The target is a RelE/ParE family toxin from a type II toxin-antitoxin system of Rhodobacterales. The site spans its N-terminal loop and neighbouring helices, and the binder is a 115-residue nanobody. All structures and binding effects here are computed, and none has been measured.

Target sequence: MAEWRLTAGSRADLRDIWAYSYDQWGEARASSYLSELEERFERLARLPFRDWGDIRPGLRSSRAERHVVFWQFDAEGVPAIAAILHERMNFLDHLKQRMGPTPE

Starting nanobody: QVQLVESGGGLVQAGGSLRLSCAASGFTLIDYRVAWYRQAPGKEREWVAAISSIIGSTKYADSVKGRFTISRDNAKNTVYLQMNSLKPEDTAVYYCYVPDLPGYWGQGTQVTVSA

The predicted pose of the binder on its target:
């Protein structure tokens, strides 16, 4: 199993996606959707990405269903997911609000 | 403070069963993906099983599929690994781990399977 991890911010994002999906579609569809997202998380290191280095050095994004996953490698080379934003969101505004200087 | 405590290891004959427990304190397990890893003497740590946050979907390494079952009891803030049809090659120290909280490894629990 490929390693990946959530941060506090992206864990909150995932909970929000679950709550919205559950409310709109019910448990079965919401669970299927989250499973599809997690399958994409397992492939982040191998998939095409968009570079967001101007926001934070090493930051990347990859599409996952109706969401975009913002991530970077941590010190151990594991994809750390910083945010999971709906595809219709204004990414620049949300990223600047959440992202500080490069984490150590 | 985050703390994970593994228990339930022991000595068992091949074909037997054990249930490992991973009790968490300082955080709520349902919010986190939890994995079991194991390390045999002289070998690298290997992933065994995982349970996802929120929905609790499970995944297993091919070597344990069909024999091991990972589960979660949210009321007890505990993750379990039920190990059935144990083989000598399952002998290892077993660790639970929360990937979202990197760098934290406990003492583990020893599982020894005799022929």
């Amino acid at each position: 199993m490929a390693e990946w991890r959530l941060t506090a911010g992206s864990r909150a994002d995932l909970r929000d996606i679950w709550a919205y999906s559950y409310d709109q579609w019910g448990e079965a569809r919401a669970s299927s959707y989250l499973s599809e997202l997690e399958e994409r998380f397992e492939r982040l290191a191998r998939l095409p990405f968009r570079d967001w280095g101007d926001i934070r050095p090493g930051l990347r994004s990859s599409r996952a269903e109706r969401h975009v996953v913002f991530w970077q490698f941590d010190a151990e080379g594991v994809p750390a997911i910083a945010a999971i934003l709906h595809e219709r969101m204004n990414f620049l505004d949300h990223l600047k609000q959440r992202m500080g200087p490069t984490p150590e | 403070q985050v703390q994970l405590v593994e228990s339930g290891g022991g000595l068992v004959q091949a074909g037997g069963s054990l249930r490992l427990s991973c009790a968490a304190s300082g955080f709520t397990l349902i919010d986190y993906r939890v994995a079991w890893y194991r390390q045999a003497p002289g070998k690298e740590r290997e992933w065994v099983a995982a349970i996802s946050s929120i929905i609790g979907s499970t995944k297993y390494a091919d070597s344990v599929k069909g024999r091991f079952t990972i589960s979660r009891d949210n009321a007890k803030n505990t993750v379990y690994l039920q190990m059935n049809s144990l083989k000598p090659e399952d002998t290892a120290v077993y660790y639970c781990y929360v990937p979202d909280l990197p760098g934290y490894w406990g003492q583990g629990t020893q599982v020894t399977v005799s022929a």

Numbering runs sequentially along each chain and follows no antibody scheme. Each round makes substitutions in the reference, the best nanobody so far.

Problem 1. In CDR1, Tyr32 rests against the toxin's Arg11. Does Tyr32→Gln weaken binding?

Solution. Yes, it is predicted to, and the reference stays. No reliable bound arrangement emerges. Glutamine may be a poor substitute for an aromatic ring, which offers arginine a broad face to lie against.

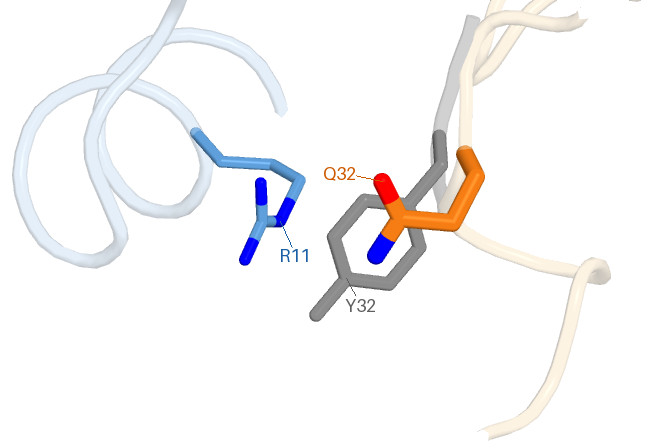
Tyr32→Gln beside the toxin's Arg11, with old side chains in gray, new ones in orange and target residues in blue. Dashes in these pictures mark polar contacts in a single prediction; the discussion ignores those that don't recur across predictions.

Problem 2. Asp31 in CDR1 grazes the toxin's Arg11 and Arg15, Tyr32 meets Arg11, and Ser52 in CDR2 brushes the toxin's Glu38. After Asp31→Arg + Tyr32→Arg + Ser52→Ala, how well does the nanobody bind?

Solution. Less well, by prediction, so the reference holds. Its placement becomes uncertain. New positive charges facing the toxin's arginines could be repelled, though no single substitution can be blamed.

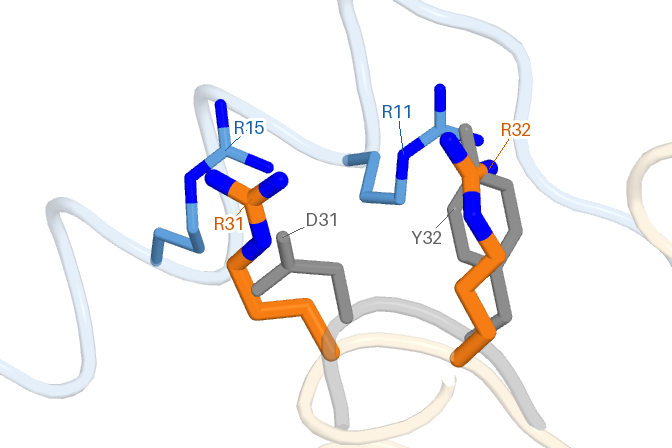
Asp31→Arg and Tyr32→Arg near the toxin's Arg11 and Arg15.

Problem 3. Asp100 in CDR3 touches the toxin's Arg5 and Leu6, hydrogen-bonds to the Leu6 backbone and forms a salt bridge with Arg11. Is Asp100→Glu a gain or a loss?

Solution. A large predicted loss, and it is dropped. The complex cannot be modelled with confidence. Since the charge is unchanged, the extra methylene probably puts the carboxylate out of position.

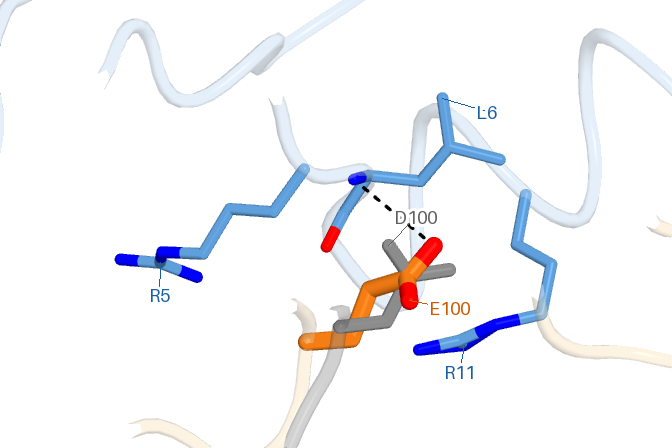
Asp100→Glu with the toxin's Arg5, Leu6 and Arg11.

Problem 4. Arg33 in CDR1 lies against the toxin's Trp4 and hydrogen-bonds to its backbone. In CDR3, Pro99 skims the toxin's Trp4 and Arg5, while Asp100 holds Leu6 and Arg11. Does Arg33→Leu + Pro99→Met + Asp100→Met sacrifice binding strength?

Solution. Yes, a great deal of predicted strength, and the set is discarded. No dependable pose remains. Greasy side chains presumably cannot replace the polar links to the toxin's backbone, though the three effects are not separated.

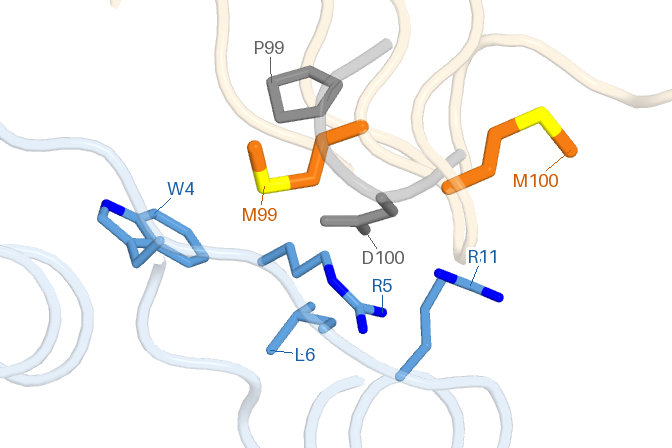
Asp100→Met and Pro99→Met, laid onto the earlier pose, with the toxin's Trp4, Arg5, Leu6 and Arg11.

Problem 5. Ser52 makes only slight contact with the toxin's Glu38. Can Ser52→Thr out-bind the reference?

Solution. No, it is predicted to fall far short, and serine stays. The binding geometry is left unresolved. So light a contact hardly explains this, but threonine's added methyl may crowd the interface or distort CDR2.

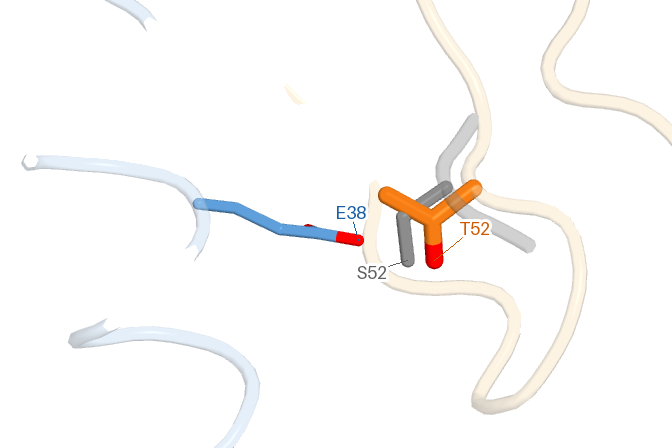
Ser52→Thr beside the toxin's Glu38.

Problem 6. In CDR2, Ser57 grazes the toxin's Glu38 and Lys59 pairs with Glu42. In CDR3, Pro102 leans on the toxin's Arg5. Does Ser57→Arg + Lys59→Arg + Pro102→Gly make a weaker or stronger partner?

Solution. Stronger, as modelled, and this becomes the reference. Arg57 hydrogen-bonds to the toxin's Ser35 and forms salt bridges with Glu38, Glu39 and Glu42. Arg59 keeps the Glu42 bridge and reaches the toxin's Met1. Gly102 scarcely meets Arg5, and Asp100 loses its Arg5 contact and Arg11 bridge. Long cations plausibly suit this acidic patch, but the credit belongs to the set.

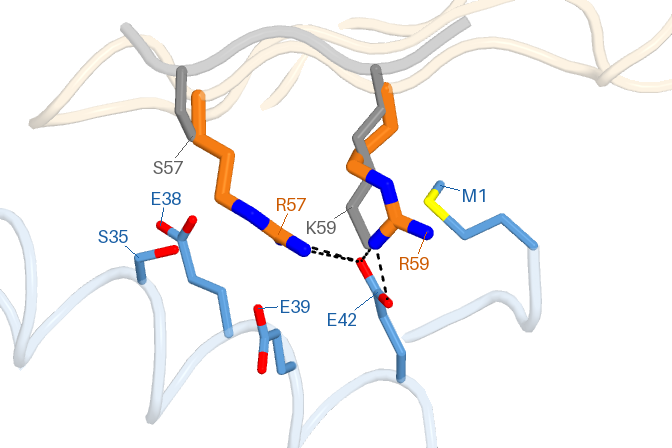
Ser57→Arg and Lys59→Arg with the toxin's Met1, Ser35, Glu38, Glu39 and Glu42.

Problem 7. Gly102 now only brushes the toxin's Arg5. Does Gly102→Pro weaken binding?

Solution. No, predicted binding strengthens, giving a new reference that keeps both CDR2 arginines. Pro102 settles against Arg5, Asp100 regains its Arg11 bridge and framework Tyr37 packs against the toxin's Glu3, although Tyr32 loses a hydrogen bond to Arg11. Replacing flexible glycine probably steadies CDR3.

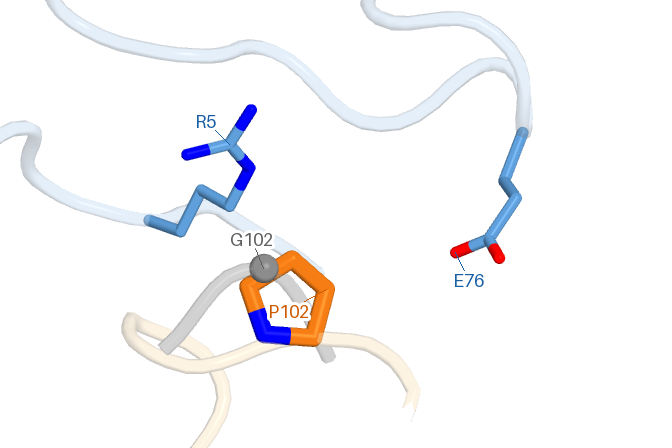
Gly102→Pro with the toxin's Arg5 and Glu76.

Problem 8. Asp31 skims the toxin's Arg11, Ile54 in CDR2 nestles among the toxin's Leu14, Arg15, Trp18 and Leu34, and Arg59 contacts Met1 and Glu42. How well does the nanobody bind after Asp31→Glu + Ile54→Thr + Arg59→Gly?

Solution. Far less well, the prediction says, and the reference stands. No convincing complex forms. A hydroxyl in a largely hydrophobic pocket and the removal of a salt bridge could both contribute.

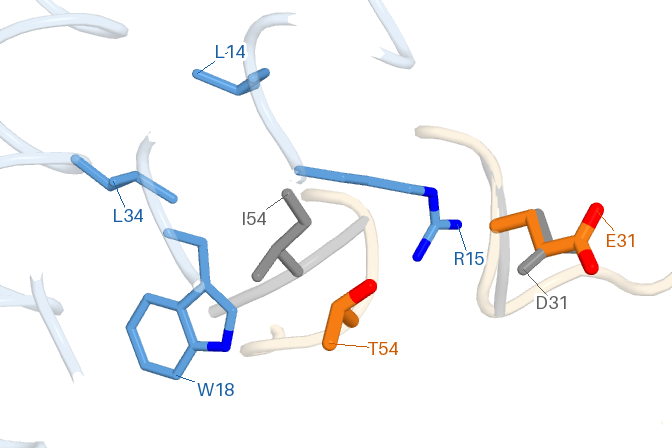
Ile54→Thr and Asp31→Glu, laid onto the earlier pose, with the toxin's Leu14, Arg15, Trp18 and Leu34.

Problem 9. Tyr32 and Asp100 both engage the toxin's Arg11, and Asp100 also bonds to the Leu6 backbone. Is Tyr32→Val + Asp100→Gln a gain or a loss?

Solution. A heavy computed loss, so neither is kept. The pose is unreliable. Glutamine is neutral and longer than aspartate, which may echo the difficulty in round 3, but the missing ring could matter too.

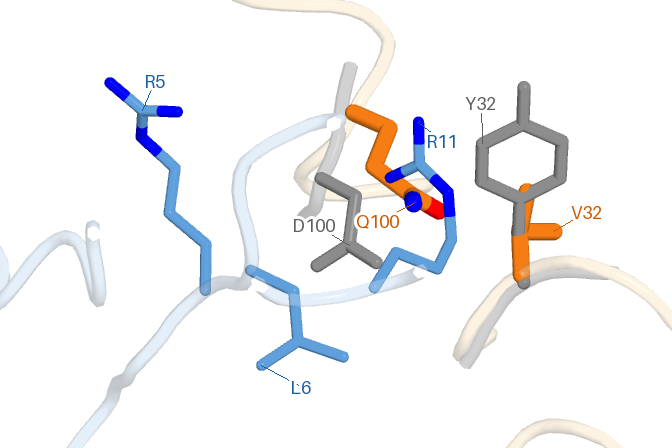
Asp100→Gln and Tyr32→Val, laid onto the earlier pose, with the toxin's Arg5, Leu6 and Arg11.

Problem 10. Asp31 sits at the fringe of the toxin's Arg11. Does Asp31→Glu alone sacrifice binding strength?

Solution. No, predicted strength is about the same, and the reference is unchanged. Glu31 remains marginal, while Asp100 gains packing against Arg11. Either acid seems acceptable, which points to the other two substitutions for the loss in round 8.

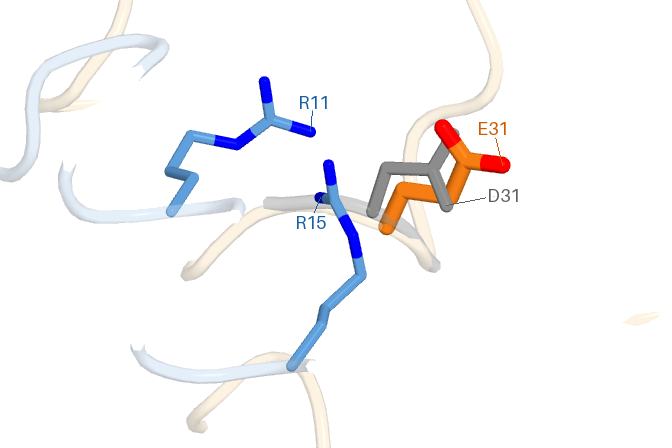
Asp31→Glu near the toxin's Arg11 and Arg15.

Problem 11. Arg33 meets the toxin's Trp4 through both packing and a backbone hydrogen bond. Can Arg33→Phe out-bind the reference?

Solution. No, it trails far behind in the prediction, and arginine stays. No trustworthy pose is found. Phenylalanine cannot donate that hydrogen bond, and its rigid ring may fit badly where a flexible chain lay.

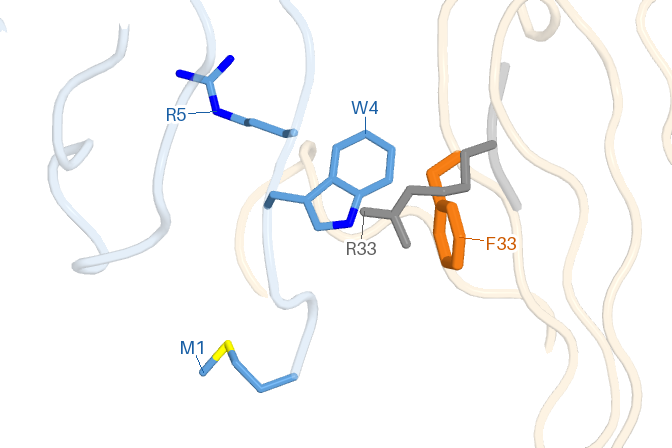
Arg33→Phe with the toxin's Met1, Trp4 and Arg5.

Problem 12. Ile55 in CDR2 covers the toxin's Trp18, Ser31, Leu34 and Ser35. Is the Ile55→Lys variant a weaker or stronger partner?

Solution. Much weaker, by prediction, and it is set aside. Where it would sit is unclear. Burying a charge against tryptophan and leucine is probably costly, even with the toxin's acidic patch nearby.

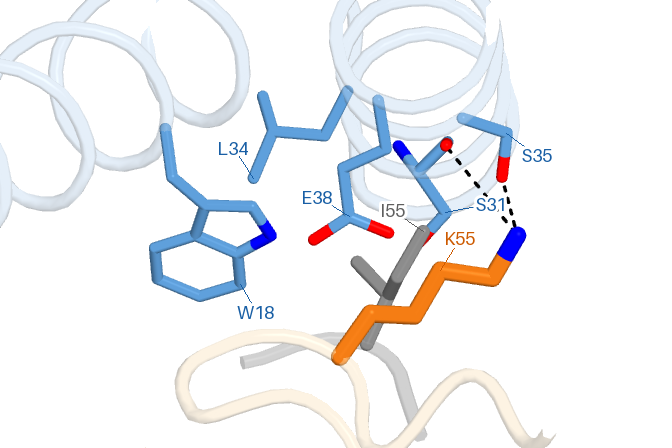
Ile55→Lys with the toxin's Trp18, Ser31, Leu34, Ser35 and Glu38.

Problem 13. The ring of Tyr32 lies against the toxin's Arg11. Does Tyr32→Val alone weaken binding?

Solution. Yes, in the model it does, so tyrosine remains. Val32 hardly reaches Arg11, and Tyr37 loses its packing against the toxin's Glu3. With glutamine also faring worse, the broad ring seems to be what counts.

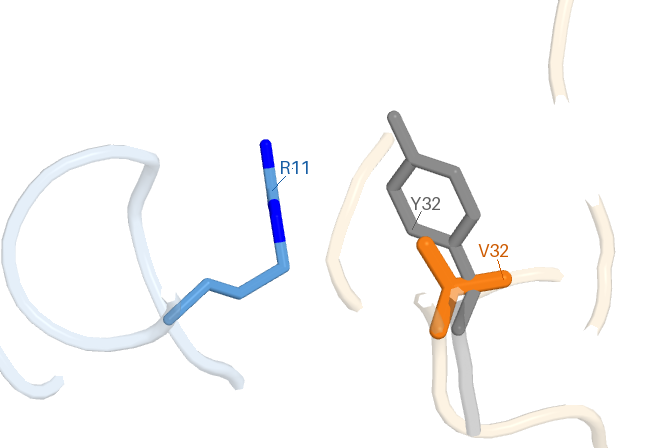
Tyr32→Val beside the toxin's Arg11.

Problem 14. Ile54 fills the space among the toxin's Leu14, Arg15, Trp18 and Leu34. After Ile54→Val, how well does the nanobody bind?

Solution. Much less well, as computed, and the reference holds. Val54 keeps the hydrophobic neighbours but loses Arg15. Tyr37 no longer packs against the toxin's Glu3, and Ser52 loses the hydrogen bond it makes to Glu38 in the reference. One missing carbon apparently underfills the pocket and unsettles the wider fit.

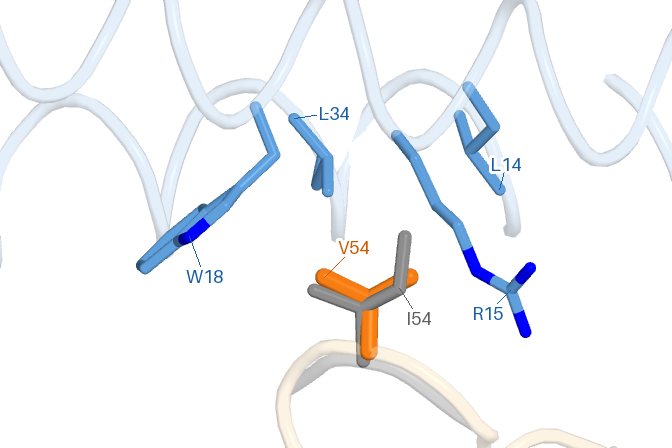
Ile54→Val among the toxin's Leu14, Arg15, Trp18 and Leu34.

Problem 15. Arg33 bonds to the backbone of the toxin's Trp4, and Pro102 rests on Arg5. Is Arg33→Glu + Pro102→Arg a gain or a loss?

Solution. A predicted loss, and both are dropped. Glu33 still touches Trp4 but lacks the hydrogen bond. Arg102 forms salt bridges with the toxin's Asp74 and Glu76, yet sits close to the like-charged Arg5. Ile55 gains contact with the toxin's Glu38, while Tyr37 loses its Glu3 packing. The new bridges seemingly fail to repay these costs.

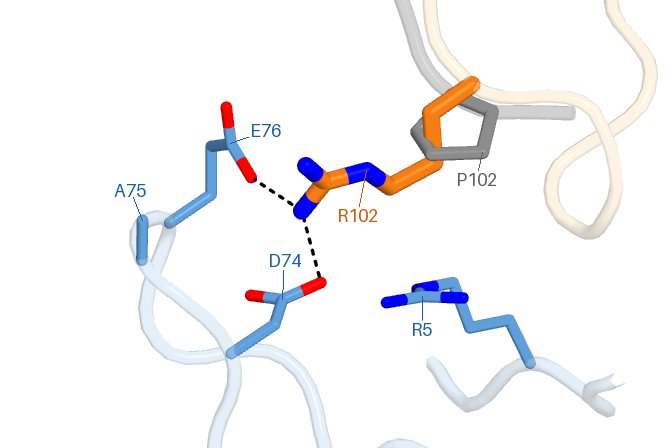
Pro102→Arg with the toxin's Arg5, Asp74, Ala75 and Glu76.

Problem 16. Ser52 hydrogen-bonds to the toxin's Glu38, while Arg57 bonds to Ser35 and bridges to Glu38 and Glu42. Does Ser52→Gly + Arg57→Asn sacrifice binding strength?

Solution. Yes, predicted strength falls sharply, and the reference stays. Gly52 has no lasting contact, and Asn57 offers only a hydrogen bond to Glu38. Tyr32 gains a bond to the toxin's Arg11, but Tyr37 releases Glu3 and Ile55 leaves Ser35. A short, neutral amide probably serves this acidic surface poorly, though the lost serine may share the blame.

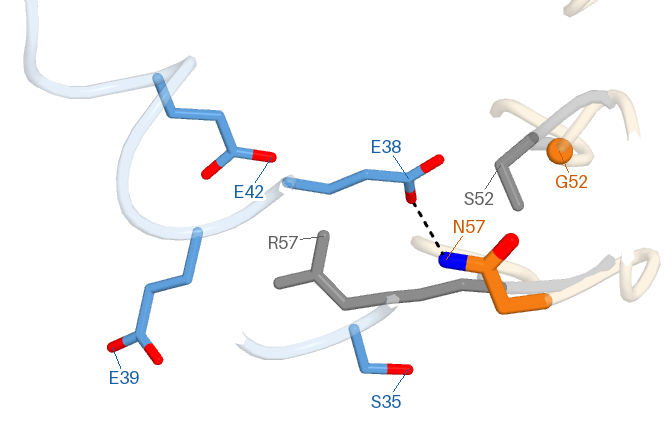
Arg57→Asn and Ser52→Gly with the toxin's Ser35, Glu38, Glu39 and Glu42.

Problem 17. Asp31 grazes the toxin's Arg11, and Gly56 in CDR2 has no consistent target contact. Can Asp31→Glu + Gly56→Asp out-bind the reference?

Solution. Yes, it is predicted to, and it becomes the reference. Glu31 makes a backbone hydrogen bond with Arg11, while Asp56 stays clear of the toxin. Tyr37's packing on the toxin's Glu3 and Asp100's Arg11 bridge are lost. Since Glu31 alone tied, Asp56 seems to matter, by itself or in combination, but the contacts do not show how.

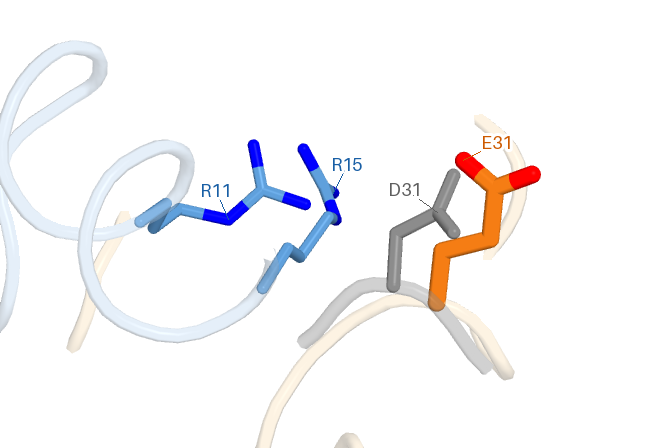
Asp31→Glu near the toxin's Arg11 and Arg15.

Problem 18. Ser52 still bonds to the toxin's Glu38, and Arg57 spans Ser35, Glu38 and Glu42. Does Ser52→Gly + Arg57→Thr make a weaker or stronger partner?

Solution. Far weaker, as modelled, and neither is carried forward. Gly52 loses touch with the toxin, Thr57 merely brushes Ser35, and Ile55 slips off the toxin's Leu34 and Ser35. CDR2 probably loses its polar anchorage, though again the two positions change together.

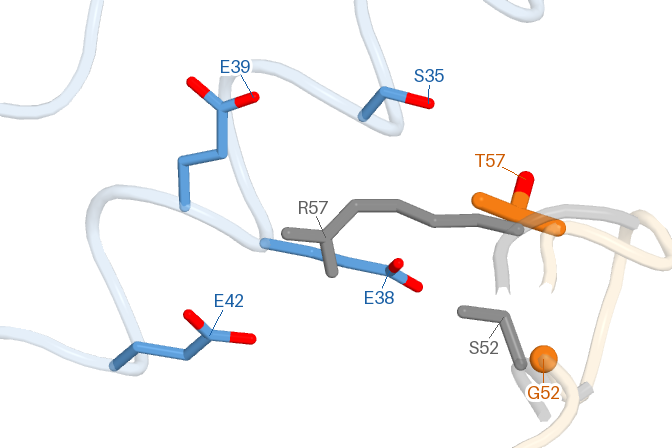
Arg57→Thr and Ser52→Gly with the toxin's Ser35, Glu38, Glu39 and Glu42.

Problem 19. Pro102 lies against the toxin's Arg5. Does Pro102→Ala weaken binding?

Solution. No, predicted binding looks about the same, and the reference keeps proline. Ala102 only skims Arg5, so that packing seems dispensable. Glycine's poorer showing may instead reflect its backbone flexibility.

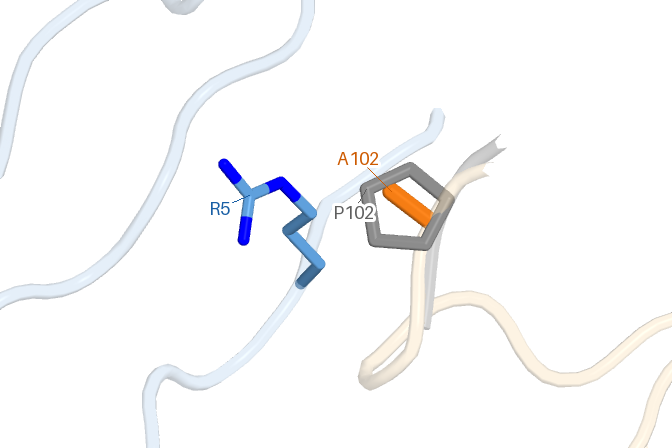
Pro102→Ala beside the toxin's Arg5.

The best design overall comes from round 17 and carries Asp31→Glu + Gly56→Asp + Ser57→Arg + Lys59→Arg. It is predicted to bind far better than the starting nanobody, with a confidently modelled interface.

Final nanobody: QVQLVESGGGLVQAGGSLRLSCAASGFTLIEYRVAWYRQAPGKEREWVAAISSIIDRTRYADSVKGRFTISRDNAKNTVYLQMNSLKPEDTAVYYCYVPDLPGYWGQGTQVTVSA

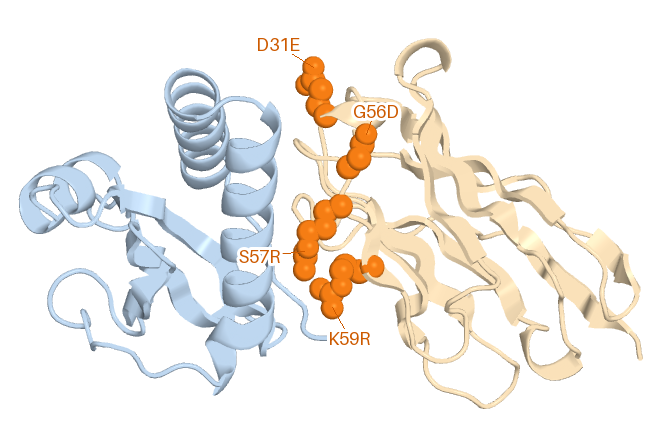
The final complex, with the toxin in pale blue, the nanobody in pale orange and side chains that differ from the start as orange spheres.

Against this toxin, the predictions favor isoleucines at binder positions 54 and 55 to cover the helical surface around the target's Leu14, Trp18 and Leu34. Beside them, they favor a small serine at 52 and long, positive arginines at 57 and 59 facing the target's Glu38 and Glu42. The target's N-terminal backbone is best served by the binder's Arg33 at Trp4 and short Asp100 at Leu6, with framework Trp47 and Tyr37 meeting the target's Met1 and Glu3. The target's Arg11 prefers the ring of Tyr32. Binder position 31 accepts either acid, with glutamate favored alongside Asp56, and 102 accepts proline or alanine.

The predictions argue against shrinking Ile54, charging position 55, branching Ser52, lengthening Asp100, removing Arg33's hydrogen bond or placing glycine at 102. On the evidence of combined substitutions, they also disfavor stripping the polar contacts from positions 52 and 57 and bringing positive charge close to the toxin's arginines.